Client: My target is a Streptomyces peptidase inhibitor family I36 protein: MRRSVLKARITRSAGVALAAGVIGMGVMTTPAQAAAGSCYRDSICVWSKENFKGRYGRVEAQARHCTSSRSVGARSINNNTRFMLNMYSKTNCKGRVFSLNWGTKMKDGFPFPVKSFKTM

My starting binder is this nanobody: QVQLQESGGGLVQAGGSLRLSCTTSGLISSIENVSWFRQAPGEEREFVGAIYLSGGRTDYADSVKGRFTISRDNAKNTFYLQMNSLKTEDTAVYYCAAIARGYRDPSEVKLYWGQGTQVTVSS

Co-folded model of the target and the binder:
Amino acid sequence: MRRSVLKARITRSAGVALAAGVIGMGVMTTPAQAAAGSCYRDSICVWSKENFKGRYGRVEAQARHCTSSRSVGARSINNNTRFMLNMYSKTNCKGRVFSLNWGTKMKDGFPFPVKSFKTM
Amino acid sequence: QVQLQESGGGLVQAGGSLRLSCTTSGLISSIENVSWFRQAPGEEREFVGAIYLSGGRTDYADSVKGRFTISRDNAKNTFYLQMNSLKTEDTAVYYCAAIARGYRDPSEVKLYWGQGTQVTVSS
């Protein structure tokens, strides 16, 4: 007798979970707008196109560490670290430079594609 | 949200000095750094130097280190580029620019440009 009652409760809960799963897939709900340029804590996130689009890269922060791109360079960046970020026009932290403060992101308007960056 | 206006450009002989000014207005409390760039005819705009308002650190391009100095006057909301020992290759339009935080999203920054001022160094 108790197992049949538990089976009925479990079956109803499973049915609810399936219906919630279908609704949770967002079939009829517009997804919540993800914050553009989201980036894990203590990370530098880069995108090859403006507005946090295109090819994505992420590195964890290390103090005074230069990271180089192998591609066309970044055109949007989120500096979600506690470091100031120097951004360079050439690889190996060479060439022209500009900086982002800690905890800031920039979606467009770069004076050059960023091909390397260094935490300060 | 931020406006910048350069002044002080002109004609100067090689070896001479010139001081450029960049006056900031609008939401100036949102400014995080001010930079100078220059563009010679037929060339890309290049970085000259920057001052970072937190801590007052400065950086300079190798081509101008020891000759150019950036400073600020908080009372006038003005930044200066002091250019000494000028060379003919310093001839360019000079722009100031600011990185400033957005009003709606203070974590998002934008780069704002002035209109530029011509510097001509004659031999």

Where do they meet?

Consultant: Mainly along target residues 96 to 112, numbering each chain sequentially rather than by an antibody scheme. The binder's CDR3 loop pairs backbones with target Lys105, while CDR1, CDR2 and the framework touch nearby. All structures and binding outcomes here are computed, with no measurements behind them.

Client: Binder Asp105 forms a salt bridge with target Lys105. Glutamine in its place: good idea or bad?

Consultant: Bad; predicted binding drops sharply, and no reliable pose emerges. Glutamine lacks the charge, which may matter in this starting arrangement.

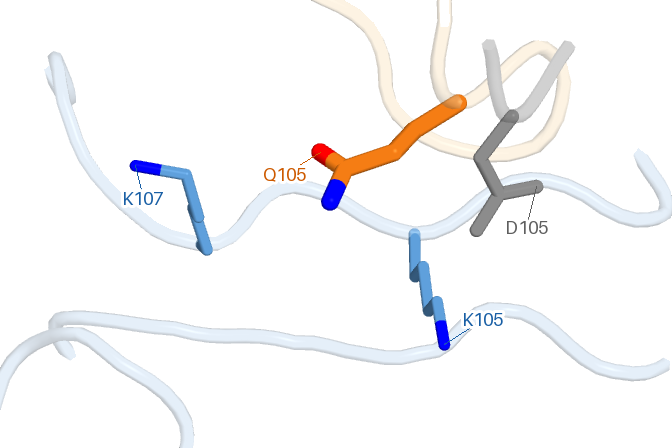
Glutamine (orange) in place of binder Asp105 (gray), with target Lys105 and Lys107 (blue). Here and below, any dashes link polar atoms that lie close in one sampled model; the description keeps to bonds found in a majority of the models.

Client: In CDR2, Arg57 grazes target Met84 and Asn86, and Asp59 has no lasting contact. Are threonine in place of Arg57 and isoleucine in place of Asp59 likely to strengthen binding?

Consultant: No, the prediction is about neutral, so neither is kept. Thr57 loses touch while Ile59 brushes target Asn86 and Ser99, apparently trading one marginal contact for another.

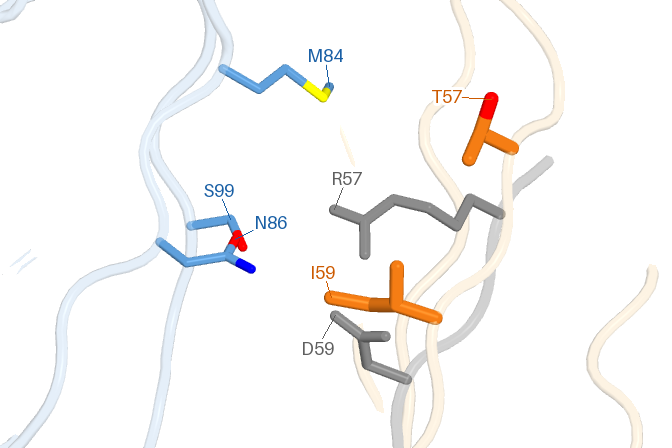
Threonine and isoleucine in place of binder Arg57 and Asp59, with target Met84, Asn86 and Ser99.

Client: CDR3's Leu111 rests against target Pro111. Does valine in its place weaken binding?

Consultant: Yes, greatly, as modelled, and the pose becomes uncertain. Valine is also hydrophobic but may be too short to reach.

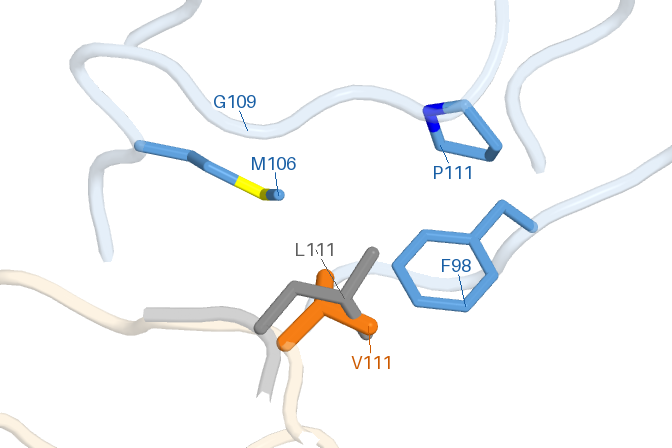
Valine in place of binder Leu111, with target Phe98, Met106 and Pro111.

Client: CDR3's Val109 lies against target Thr104 and Met106 and pairs backbones with target Lys105. Is glycine in its place a gain or a loss?

Consultant: A large predicted loss, with no dependable pose. Glycine removes the packing side chain and probably loosens the paired backbone.

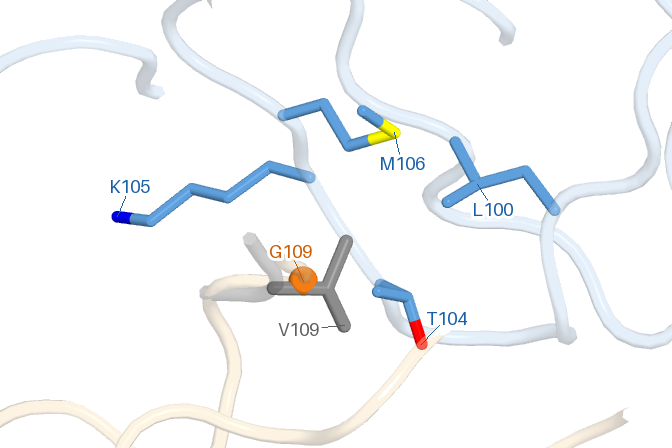
Glycine in place of binder Val109, with target Thr104, Lys105 and Met106.

Client: CDR1's Glu32 touches target Asn101. With histidine in its place, binding stays about equal: true or false?

Consultant: False; the variant is predicted to bind far worse. The ring may fit poorly, but there is no trustworthy pose to show why.

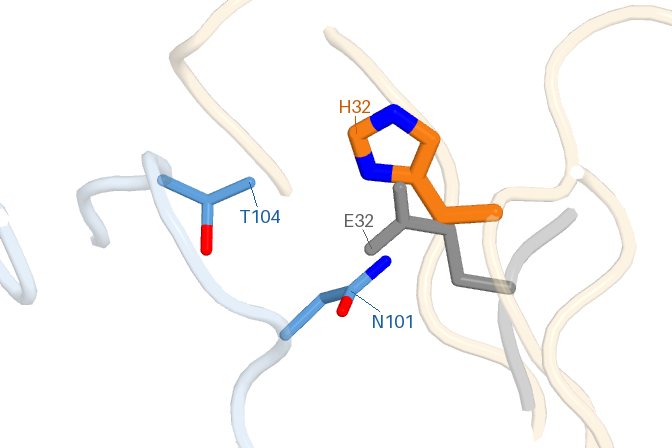
Histidine in place of binder Glu32, with target Asn101 and Thr104.

Client: Take leucine in place of that same Glu32, plus leucine in place of CDR3's Ile99, which contacts target Met106. Good idea or bad?

Consultant: Good; predicted affinity rises, and this becomes the parent sequence. Leu32 still touches target Asn101, Leu99 meets target Phe98, and binder Leu111 moves from target Pro111 to that same ring. Hydrophobic clustering there may help, though neither substitution can be credited alone.

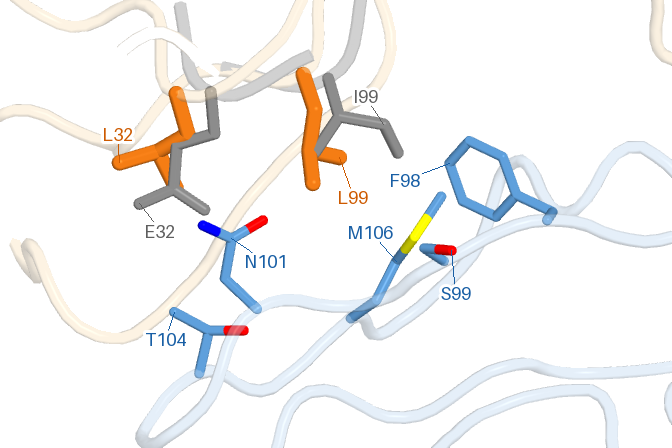
Leucines in place of binder Glu32 and Ile99, with target Phe98, Asn101 and Met106.

Client: Is methionine in place of Leu111, now against target Phe98, likely to strengthen binding?

Consultant: No, it is expected to weaken it. Methionine still reaches target Phe98, but binder Phe37 loses that contact, so the more flexible chain may unsettle neighbouring packing in this pose.

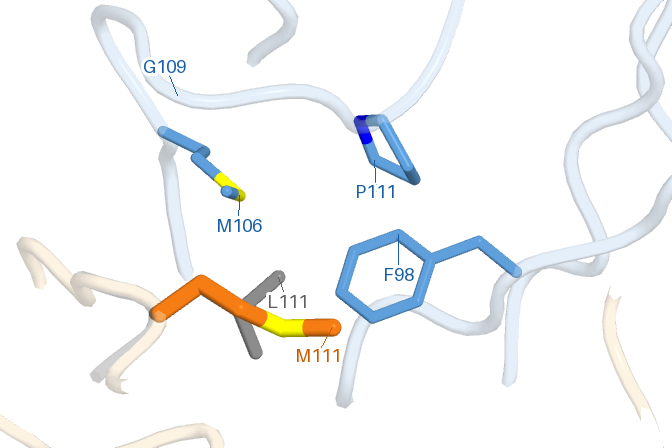
Methionine in place of binder Leu111, with target Phe98, Met106 and Pro111.

Client: Binder Leu99 also sits on target Phe98. Does phenylalanine in its place weaken binding?

Consultant: Yes, predicted binding is much weaker. The ring touches target Phe98 and Met106, and binder Val109 gains target Leu100, but binder Phe37 leaves target Pro111. The extra bulk may distort the fit.

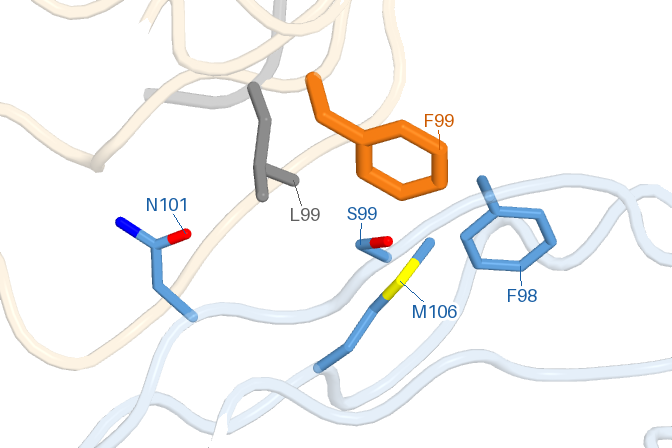
Phenylalanine in place of binder Leu99, with target Phe98 and Met106.

Client: Binder Leu32 contacts target Asn101, and binder Arg57 skims target Met84. Alanine in place of Leu32 with glycine in place of Arg57: gain or loss?

Consultant: A heavy computed loss, leaving the pose unresolved. Lost packing or a floppier CDR2 could be responsible; the two cannot be separated here.

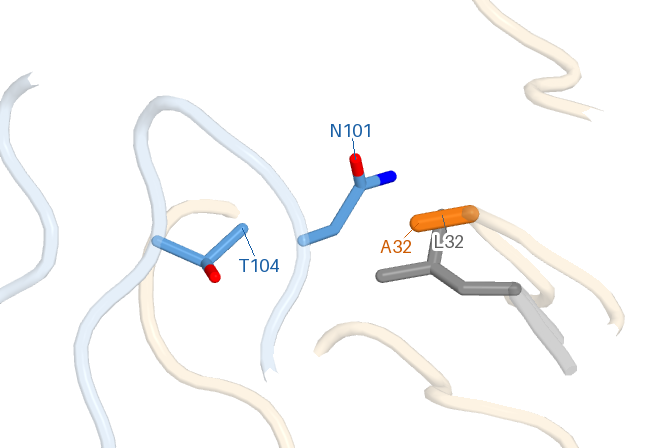
Alanine in place of binder Leu32, with target Asn101 and Thr104.

Client: CDR2's Tyr52 lies against target Met84 and Ser99, hydrogen bonding to the latter. Aspartate in its place binds about equally: true or false?

Consultant: False; modelled binding is far worse. Asp52 touches target Met84 and hydrogen bonds to target Asn101, but abandons target Ser99. A small, charged group probably replaces the ring's broad surface poorly.

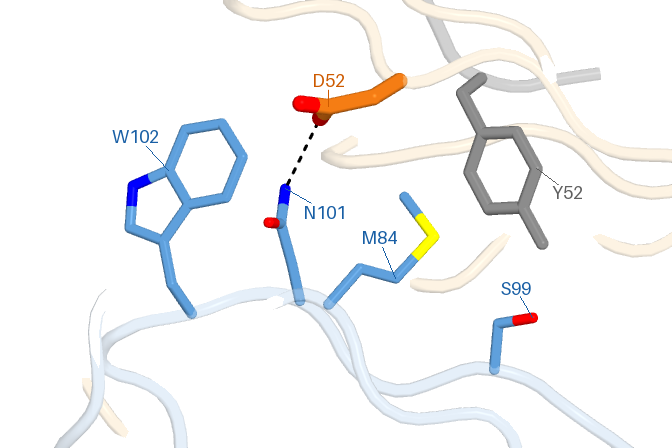
Aspartate in place of binder Tyr52, with target Met84, Ser99 and Asn101.

Client: And proline in place of that Tyr52: good idea or bad?

Consultant: Bad; predicted binding drops, though less steeply. Proline holds no contact and, as with aspartate, binder Phe37 loses target Pro111. Both results suggest that tyrosine helps seat the binder.

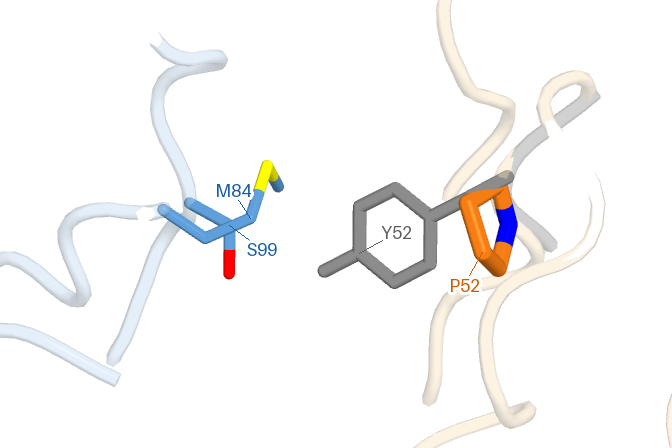
Proline in place of binder Tyr52, with target Met84 and Ser99.

Client: CDR3's Lys110 has no stable target partner. Is serine in its place likely to strengthen binding?

Consultant: Yes, by prediction, and this becomes the parent sequence. Ser110 hydrogen bonds to target Lys107 and Asp108, probably because its short side chain holds a hydroxyl close to that loop. The pose also shifts: binder Leu32 leaves target Asn101, binder Arg45 meets target Pro111, and the salt bridge to target Arg96 passes from binder Glu44 to Glu43.

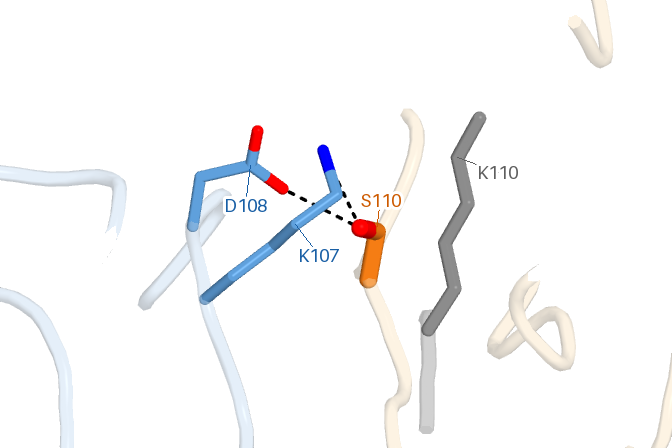
Serine in place of binder Lys110, with target Lys107 and Asp108.

Client: Does leucine in place of that hydrogen-bonding Ser110 weaken binding?

Consultant: Yes, severely, in the prediction. Leucine only grazes target Asp108, and the pose shifts, restoring several older contacts. Its side chain cannot hydrogen bond and may crowd the loop.

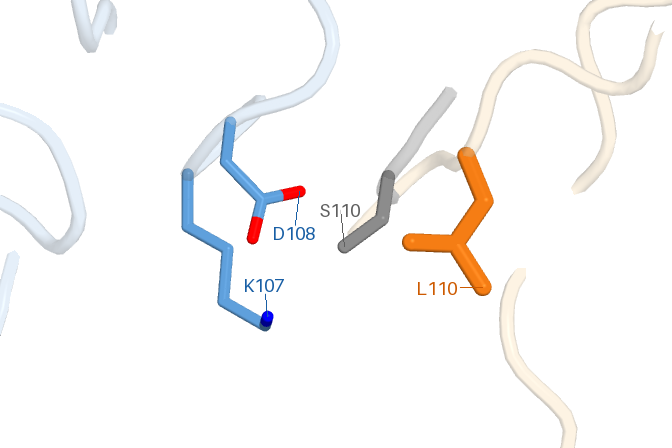
Leucine in place of binder Ser110, with target Lys107 and Asp108.

Client: Is glycine in place of the same Ser110 a gain or a loss?

Consultant: A predicted loss, milder than leucine's. Glycine makes no lasting contact, suggesting that small size is insufficient without the hydroxyl.

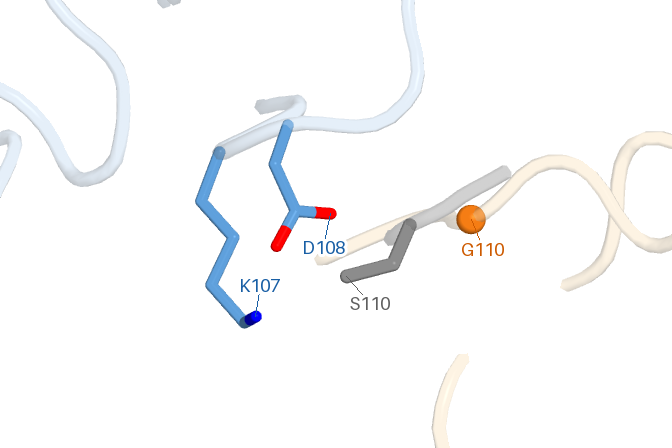
Glycine in place of binder Ser110, with target Lys107 and Asp108.

Client: Binder Val109 touches target Thr104 and Met106, and binder Leu111 touches target Phe98, Met106 and Gly109. Between them they pair backbones with target Lys105, Lys107 and Asp108. Threonine in place of Val109 with glutamate in place of Leu111 leaves binding about equal: true or false?

Consultant: False; computed binding is far worse, with no convincing pose. Burying polar groups on this hydrophobic patch is probably costly, though either substitution could dominate.

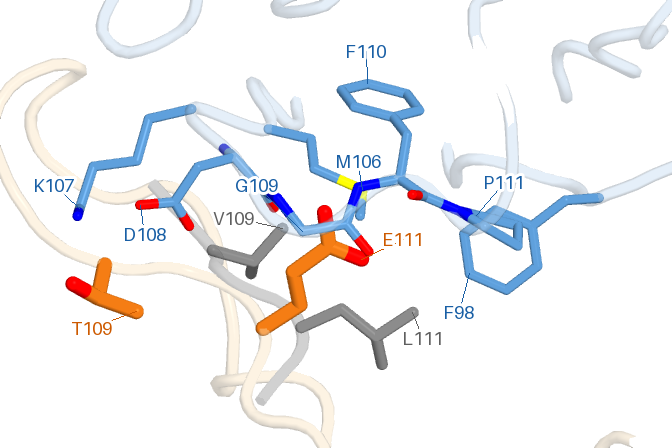
Threonine and glutamate in place of binder Val109 and Leu111, laid onto the parent sequence's pose, with target Phe98, Met106 and Asp108.

Client: Binder Asp105 still bridges to target Lys105. Phenylalanine in its place: good idea or bad?

Consultant: Good; predicted affinity rises, giving a new parent sequence. Phe105 has no steady contact, so nothing local explains it. Binder Phe37 gains target Val97 and Phe112, and binder Phe47 gains target Arg96, while framework glutamates lose contacts. The benefit may be indirect. Glutamine's failure came in a different parent sequence, so the salt bridge's value may depend on context.

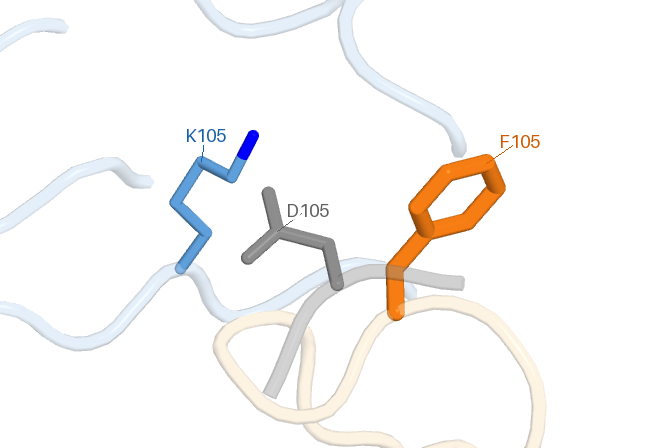
Phenylalanine in place of binder Asp105, with target Lys105.

Client: Binder Leu32 now has no steady partner, while binder Leu111 touches target Phe98 and Gly109 and pairs backbones with target Asp108. Are glutamate in place of Leu32 and methionine in place of Leu111 likely to strengthen binding?

Consultant: No, predicted binding is about level, so the parent sequence stays. Glu32 remains unengaged, and Met111 swaps target Phe98 for Met106 while keeping the other contacts. Methionine hurt earlier; the shifted pose may tolerate it, or Glu32 may compensate.

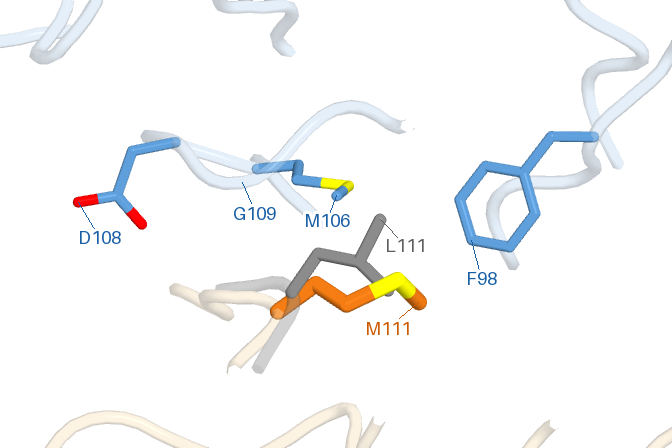
Methionine in place of binder Leu111, with target Phe98, Met106, Asp108 and Gly109.

Client: Which design is best overall?

Consultant: The one carrying Leu32, Leu99, Phe105 and Ser110, predicted to bind far better than the start: QVQLQESGGGLVQAGGSLRLSCTTSGLISSILNVSWFRQAPGEEREFVGAIYLSGGRTDYADSVKGRFTISRDNAKNTFYLQMNSLKTEDTAVYYCAALARGYRFPSEVSLYWGQGTQVTVSS

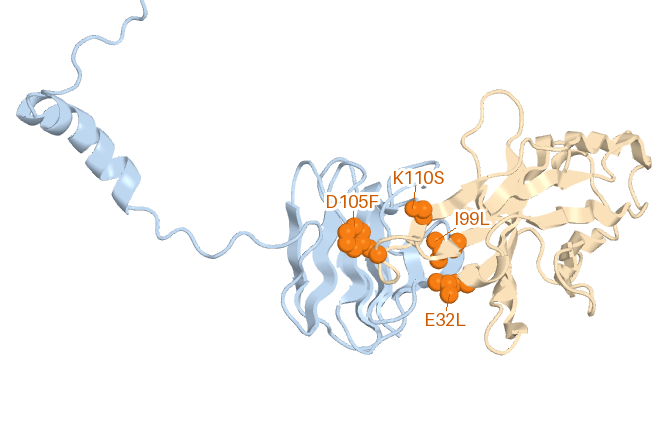
The final complex, with the target pale blue, the binder pale orange and the changed side chains as orange spheres.

Client: What does this target want from a binder?

Consultant: The predictions favor a CDR3 whose backbone pairs with target Lys105, Lys107 and Asp108, with a small hydroxyl side chain at binder position 110 reaching that aspartate. Around target Phe98 and Met106, they favor aliphatic binder residues: Leu99, Val109 and Leu111. Binder Tyr52 supplies a ring and a hydrogen bond at target Ser99. Framework Phe37, Phe47 and Trp113 add aromatic packing, though no variant tests them.

On the binder, they disfavor extra bulk at 99, shortening 109 or 111, making both polar, and losing Tyr52 or the hydroxyl at 110. Positions 32 and 105 end without steady contacts, yet both are sensitive in the starting design, so substitutions there need judging against the current pose.